# Designing an antibody against HipA

The target was the serine/threonine-protein kinase HipA from Chitinophaga, possibly a single domain of it.

Target sequence: MYTSGNVYYNRQLAGVIAATTNGYTFTYDAAYLRHPQALPVSLTLPLTEGAYFSQQLFPFFDGLIPEGWLLDIAAKRWGLKTYDRFALLLHTCQDAIGAVSIIPHSSMS

Starting antibody Fv, numbered sequentially along each chain: VH: QVQLQESGAEVMKPGASVKISCKATGYVFELSPIEWVKQRPGHGLEWIGEIQPEDGETYYNEKFKGKATFTADTSSNTAYMQLSSLTSEDSAVYYCARISFNADYWGQGTTLTVSS VL: DIELTQSPATLSVTPGDSVSLSCRASQSVDSLLHWYQQKSHESPRLLIKYATKLMSGIPSRFSGSGSGTDFTLSINSVETEDFGMYFCQQESEEYSTFGGGTKLEIK

Structure prediction before any mutation:
């Protein structure tokens, strides 16, 4: 299925969030980093070259997923487990949440 | 930009069948449900049902079971609604919609006229 | 099944007035109640989801309140672009219904 998502900030491609065998990576887009007015997607993910890595889904991205009774509705709607955070992220966050949206992308070349 | 583009207006005779399409662009089609809504003048909006394109699962308003049939083609990013055994009561504008927790997107509406 | 009764059927106001539109459910729908606007010759537009959640891009003069069976859409200081039809919608586990609508028109 999908193992990555293109992350948009204010409708500009900001980077890629990806699941790996050992966790998750987030990498800012090179063109995005060259924009003089570029903003980080989160204060916890400052603008930098290279990839961030985490064994758990980064708190910023996990926080975009619906919670409480809305999580139960989302999980039921797509037949997902509430602990499957990356799948929930990709199914529920295609439309902007504040400045951020995530469009699923297959990384198969 | 997310867009839902419906097929054009249809004029049909009673007893016929019609298939209305809803082509989606700007998002990953299979990961978001498509809903269908009927609007007749003087009757407001009626929810017909929805389809989950990923697995083809459908939910229908009981009033439209046997009338409406949903399908989806993930290779063309297109949802379809077939209306069978048309009567004058089926004359309406039909919308497809993608409604998420954070946004809604609607087709432009397909006008169906059923006349003898 | 769940019926939604909207009142009034028509509400005539002058721009600048503040108004409230009512939606009453025949049985509890908890907070699973949504509000839509539809202007003439346009597709519907979601204003409020789950009784109180203002959708992105909707002006802050719109707000929703209520739970259970009684719900209200409020518009503070109606603007000329606000005239049109307003529908409530309930969401149950396997189906949905709409109210009959309220027409907001210029006095």
């Amino acid at each position: 299925m999908y193992t990555s998502g293109n992350v948009y900030y204010n409708r500009q491609l900001a980077g890629v969030i990806a699941a790996t065998t050992n966790g998750y990576t987030f990498t800012y887009d090179a063109a995005y980093l060259r924009h003089p007015q570029a903003l980080p997607v989160s204060l916890t993910l400052p603008l930098t070259e290279g990839a961030y890595f985490s064994q758990q889904l980064f708190p910023f991205f996990d926080g975009l997923i619906p919670e409480g009774w809305l999580l139960d509705i989302a999980a039921k709607r797509w037949g997902l487990k509430t602990y499957d955070r990356f799948a929930l992220l990709l199914h529920t966050c295609q439309d902007a949440i504040g400045a951020v949206s995530i469009i699923p992308h297959s990384s198969m070349s | 930009q997310v867009q839902l583009q419906e097929s054009g207006a249809e004029v049909m005779k009673p007893g016929a069948s019609v298939k209305i399409s809803c082509k989606a662009t700007g998002y990953v089609f299979e990961l978001s449900p498509i809903e269908w809504v009927k609007q007749r003048p003087g009757h407001g909006l009626e929810w017909i049902g929805e389809i989950q394109p990923e697995d083809g699962e459908t939910y229908y308003n009981e009033k439209f079971k046997g009338k409406a049939t949903f399908t989806a083609d993930t290779s063309s990013n297109t949802a379809y609604m077939q209306l069978s055994s048309l009567t004058s009561e089926d004359s309406a504008v039909y919308y497809c919609a993608r409604i998420s927790f954070n946004a809604d997107y609607w087709g432009q509406g397909t006008t169906l006229t059923v006349s003898s | 099944d769940i019926e939604l009764t909207q009142s009034p059927a028509t509400l005539s106001v002058t721009p600048g007035d503040s108004v409230s539109l009512s939606c009453r459910a025949s049985q509890s729908v908890d907070s699973l109640l949504h509000w839509y606007q539809q202007k003439s010759h346009e597709s519907p537009r979601l204003l409020i989801k789950y009784a109180t959640k203002l959708m992105s891009g909707i002006p802050s003069r719109f707000s929703g309140s209520g739970s259970g069976t009684d719900f209200t859409l409020s518009i503070n200081s109606v603007e000329t672009e606000d005239f049109g039809m307003y529908f409530c919608q309930q969401e149950s586990e396997e189906y949905s219904t709409f109210g009959g609508g309220t027409k907001l028109e210029i006095k």

All structures and effects on binding described here were computed predictions, not measurements.

## The CDR3 loops and VH CDR1

By the model's reckoning, changing VH tyrosine 105 to phenylalanine gave as good a binder as the starting design, which remained the template. Removing the hydroxyl ended a CDR3 hydrogen bond to the target's Asp95. That bond seemed dispensable, perhaps because VH Arg98 and Ser100 also held Asp95.

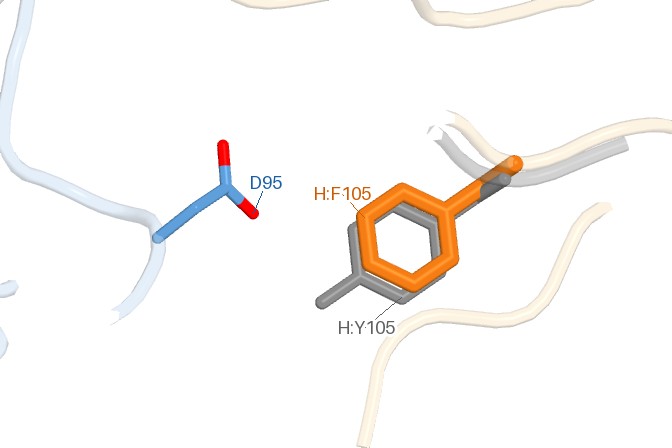
VH tyrosine 105 to phenylalanine beside target Asp95, with the old side chain gray, the new one orange and target residues blue. Each close-up shows one of several predicted models, with close polar atoms joined by dashes; the discussion ignores those that don't recur across predictions.

Modelled with VH proline 33 to asparagine and VH asparagine 102 to phenylalanine, the antibody seemed a weaker binder. Phe102 gained packing against the target's Pro66, Thr92 and Ile97, but Asn33 lost proline's fit against Arg77 and Trp78. Nearby hydrogen bonds from VH Leu31 and Gln52 also disappeared. Neither change could be blamed alone.

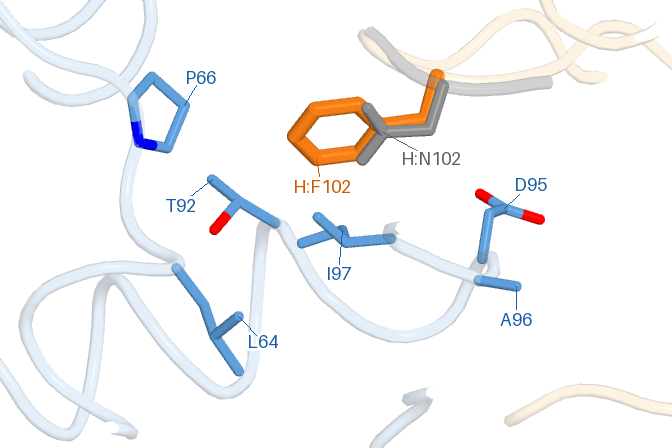
VH asparagine 102 to phenylalanine near target Pro66, Thr92 and Ile97.

With VL glutamate 93 to leucine, predicted affinity stayed put, and the template was kept. This CDR3 residue traded a salt bridge with the target's Lys76 for packing against Ile73 and Lys76, apparently an even exchange.

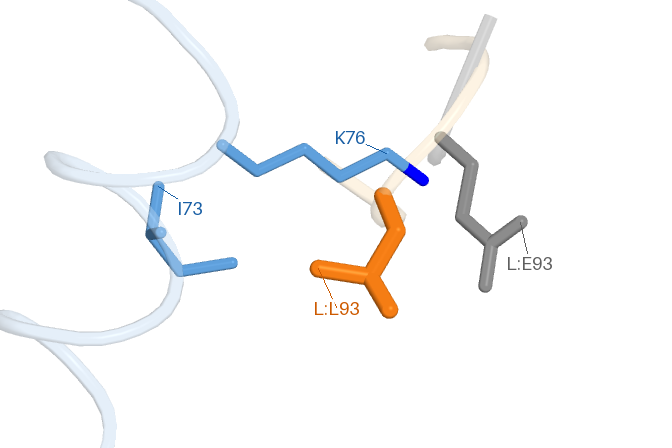
VL glutamate 93 to leucine beside target Ile73 and Lys76.

VH leucine 31 to lysine greatly weakened predicted affinity. In CDR1, leucine had nestled against the target's Tyr2, His91 and Pro104, its backbone hydrogen-bonded to Trp78. The variant could not be placed reliably, but a charge plausibly suited these rings poorly.

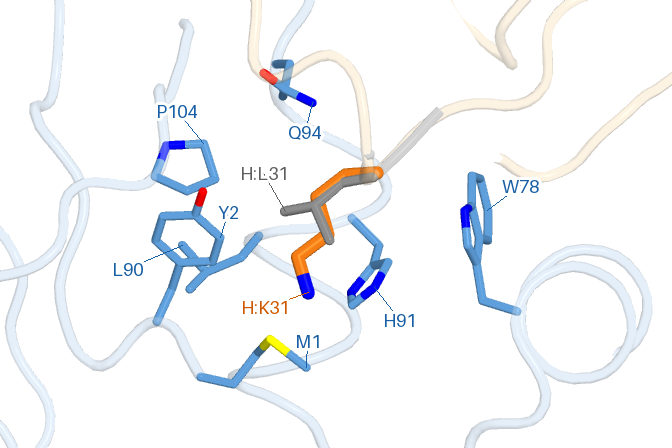
VH leucine 31 to lysine, overlaid on the template's pose, near target Tyr2, His91 and Pro104.

VH isoleucine 99 to glutamate probably impaired binding. Isoleucine, in CDR3, had only grazed the target's Arg77. Although an acid might have paired with that arginine, the model found no trustworthy arrangement, leaving the loss unexplained.

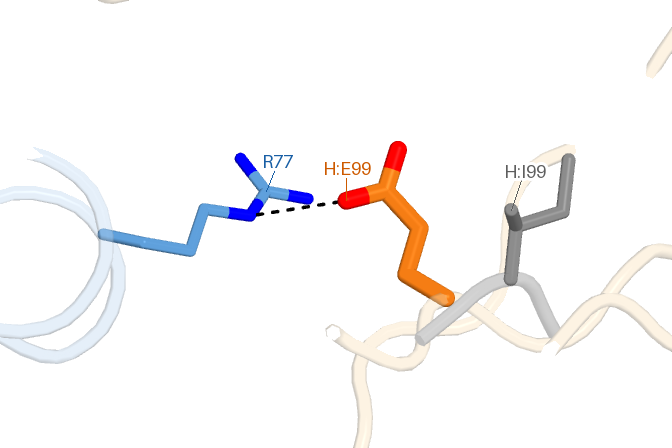
VH isoleucine 99 to glutamate near target Arg77.

## VH CDR1 and CDR2

Carrying VH leucine 31 to asparagine and VH glutamate 50 to aspartate, the antibody was expected to attach far less firmly. The changes made the hydrophobic residue 31 polar and shortened the CDR2 acid that had paired with the target's Arg77. No dependable structure emerged, and either could have been responsible.

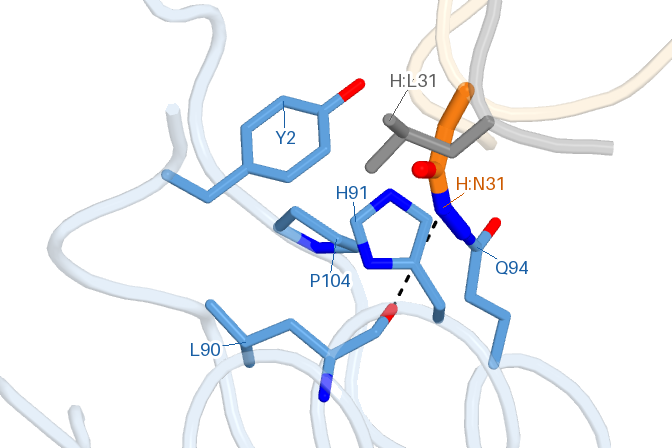
VH leucine 31 to asparagine near target Tyr2, His91 and Pro104.

The model judged VH glutamine 52 to arginine a stronger binder, and it became the template. Arginine kept the hydrogen bond to the backbone of the target's Arg77 and added packing against Trp78, likely benefiting from its length and flat end. VH Tyr105 meanwhile lost its bond to Asp95.

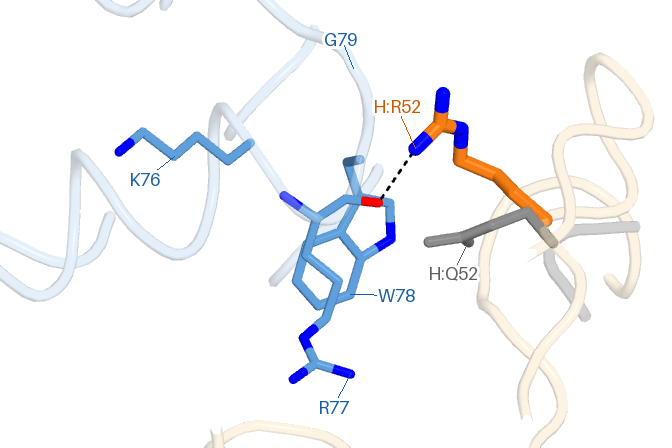
VH glutamine 52 to arginine beside target Arg77 and Trp78.

Modelled in the complex, VH glutamate 30 to phenylalanine appeared to bind more weakly. Both residues lay against the target's Tyr2, but only glutamate hydrogen-bonded to it, suggesting that the polar contact mattered. Elsewhere, VH Tyr27 lost packing on the target's Gln94 while VH Ser32 gained a bond to it.

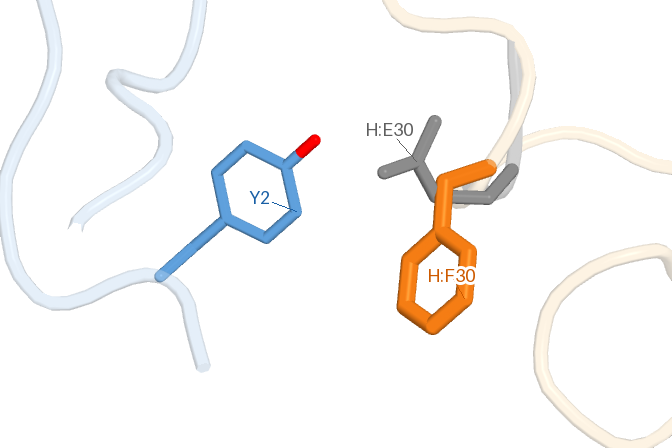
VH glutamate 30 to phenylalanine beside target Tyr2.

With VH glutamate 50 to tyrosine, predicted affinity increased, and this change joined Arg52 in the template. The salt bridge to the target's Arg77 vanished, and tyrosine merely brushed Lys76 and Arg77. The benefit may have been indirect: VH Arg52 moved its backbone contact from Arg77 to Lys76 and gained packing on Gly79.

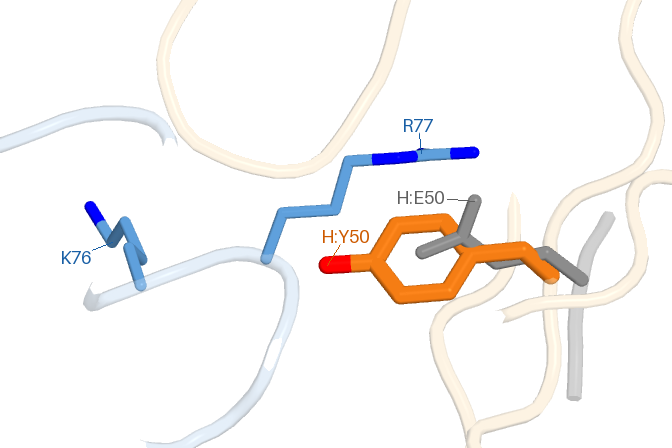
VH glutamate 50 to tyrosine near target Lys76 and Arg77.

VH tyrosine 50 to aspartate with VH arginine 52 to lysine sharply reduced computed affinity. Asp50 restored a salt bridge to the target's Arg77. Lys52 bonded to Trp78's backbone but lacked arginine's packing, and VH Ile99 lost a backbone bond to Arg77. Whichever change was at fault, charge pairing did not rescue the variant.

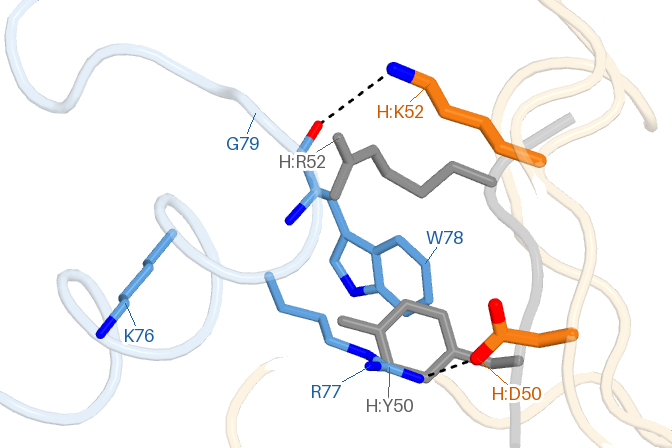
VH tyrosine 50 to aspartate and arginine 52 to lysine near target Lys76 through Gly79.

## VH CDR1 and both CDR2 loops

VH valine 28 to isoleucine probably weakened binding. Isoleucine retained valine's packing on the target's Tyr2, Gln94 and Pro104, kept the backbone bond to Gln94, and also reached Ile103. These contacts did not explain the loss, though the site may have been too snug for another carbon.

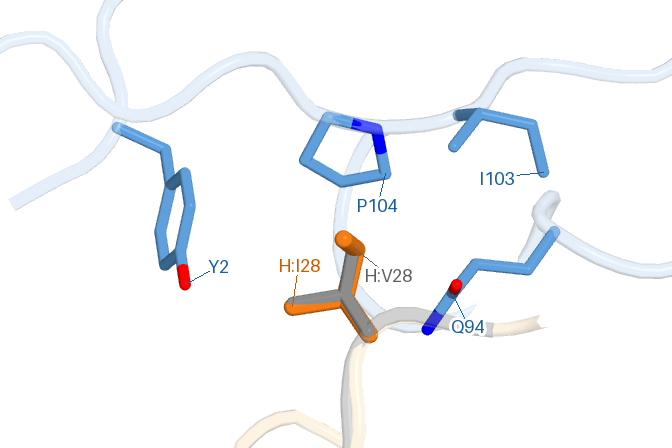
VH valine 28 to isoleucine among target Tyr2, Gln94, Ile103 and Pro104.

Carrying VL tyrosine 50 to aspartate, the antibody was predicted to hold less firmly. The CDR2 tyrosine had covered the target's helical residues Trp69 and Leu70, whereas aspartate reached only Leu70. A small acid seemed ill suited to this greasy surface, despite new bonds elsewhere, including a salt bridge from VL Glu91 to the target's Arg77.

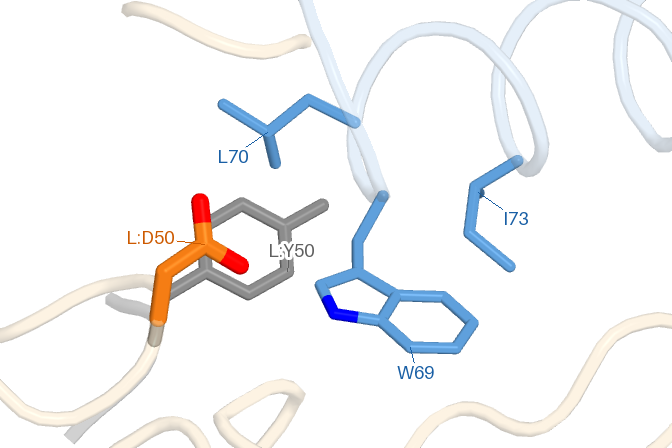
VL tyrosine 50 to aspartate beside target Trp69, Leu70 and Ile73.

By the model's estimate, VH serine 32 to aspartate with VH tyrosine 50 to lysine made a much weaker binder. Serine had skimmed the target's Trp78; aspartate formed a salt bridge with Arg77. However, Lys50 made no lasting contact, possibly repelled by Lys76 and Arg77, and VH Pro33 lost its packing. The two changes' effects could not be separated.

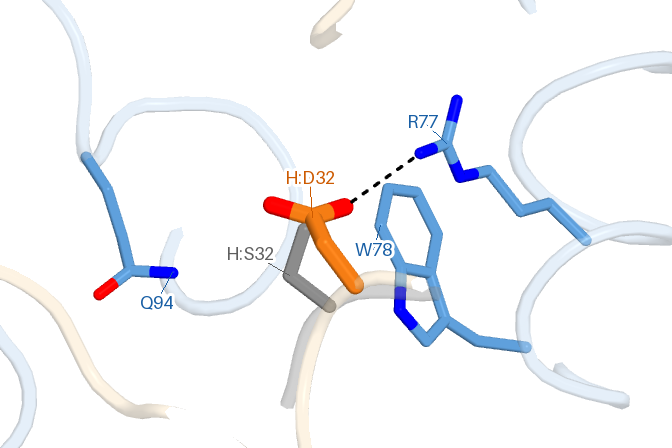
VH serine 32 to aspartate near target Arg77, Trp78 and Gln94.

In the modelled complex, VH valine 28 to serine looked far weaker. Serine added a hydrogen bond to the backbone of the target's Pro104 but gave up packing on Tyr2 and Gln94. Together with the isoleucine variant, this suggested a hydrophobic site sized for valine.

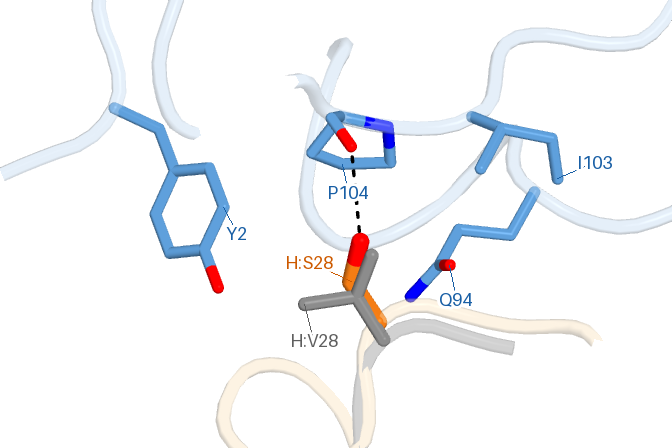
VH valine 28 to serine among target Tyr2, Gln94 and Pro104.

With VH tyrosine 27 to isoleucine and VH leucine 31 to tyrosine, predicted affinity rose, and both entered the template. Residue 27 only grazed the target's Gln94 before and after. Tyr31 kept leucine's contacts, reached Leu90 and hydrogen-bonded to Tyr2's backbone. VH Arg52 also regained its bond to Arg77. The contacts pointed toward Tyr31, but neither change was tested alone.

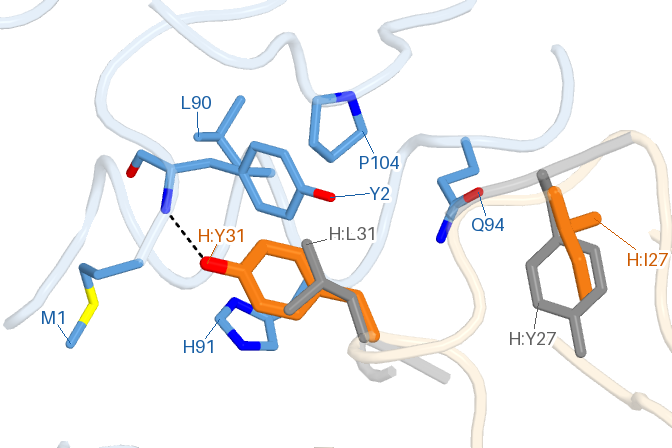
VH leucine 31 to tyrosine and tyrosine 27 to isoleucine near target Tyr2, Leu90, His91, Gln94 and Pro104.

## The whole interface

The best design combined VH Ile27, Tyr31, Tyr50 and Arg52. Its interface was confidently modelled, and it was predicted to bind far better than the starting antibody.

Final sequence: VH: QVQLQESGAEVMKPGASVKISCKATGIVFEYSPIEWVKQRPGHGLEWIGYIRPEDGETYYNEKFKGKATFTADTSSNTAYMQLSSLTSEDSAVYYCARISFNADYWGQGTTLTVSS VL: DIELTQSPATLSVTPGDSVSLSCRASQSVDSLLHWYQQKSHESPRLLIKYATKLMSGIPSRFSGSGSGTDFTLSINSVETEDFGMYFCQQESEEYSTFGGGTKLEIK

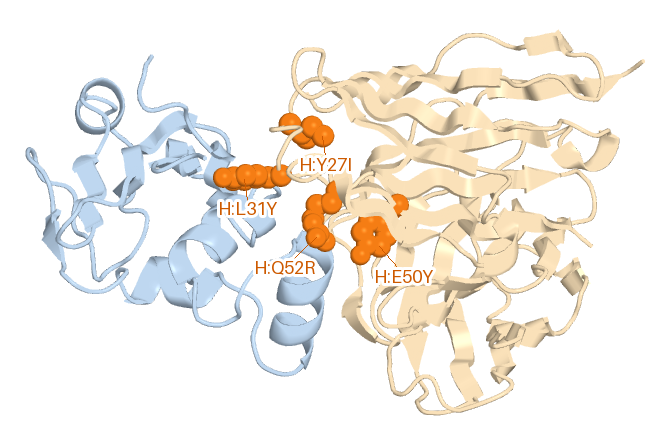
The final complex, with the target pale blue, the antibody pale orange and the changed side chains as orange spheres.

The predictions favored hydrophobic cover of two target surfaces. Around Tyr2, His91 and Pro104, this meant valine at VH 28 and leucine or tyrosine at VH 31, with hydrogen-bonding VH Glu30 alongside. Along the helix bearing Trp69, Leu70 and Ile73, it meant the rings of VL Tyr50 and VH Phe101, although the latter was never varied.

Around the target's Lys76 to Trp78, they favored arginine at VH 52 and tyrosine at VH 50, with VH Pro33 retained. The salt bridges from VH Glu35 to Arg77 and VH Arg98 to Asp95 remained in the final design but went untested, while VH 105 and VL 93 tolerated nonpolar replacements.

The predictions argued against lysine at VH 31, acids at VH 99 or VL 50, and resizing VH Val28. Variants that gained a salt bridge or hydrogen bond while losing close packing generally fared worse.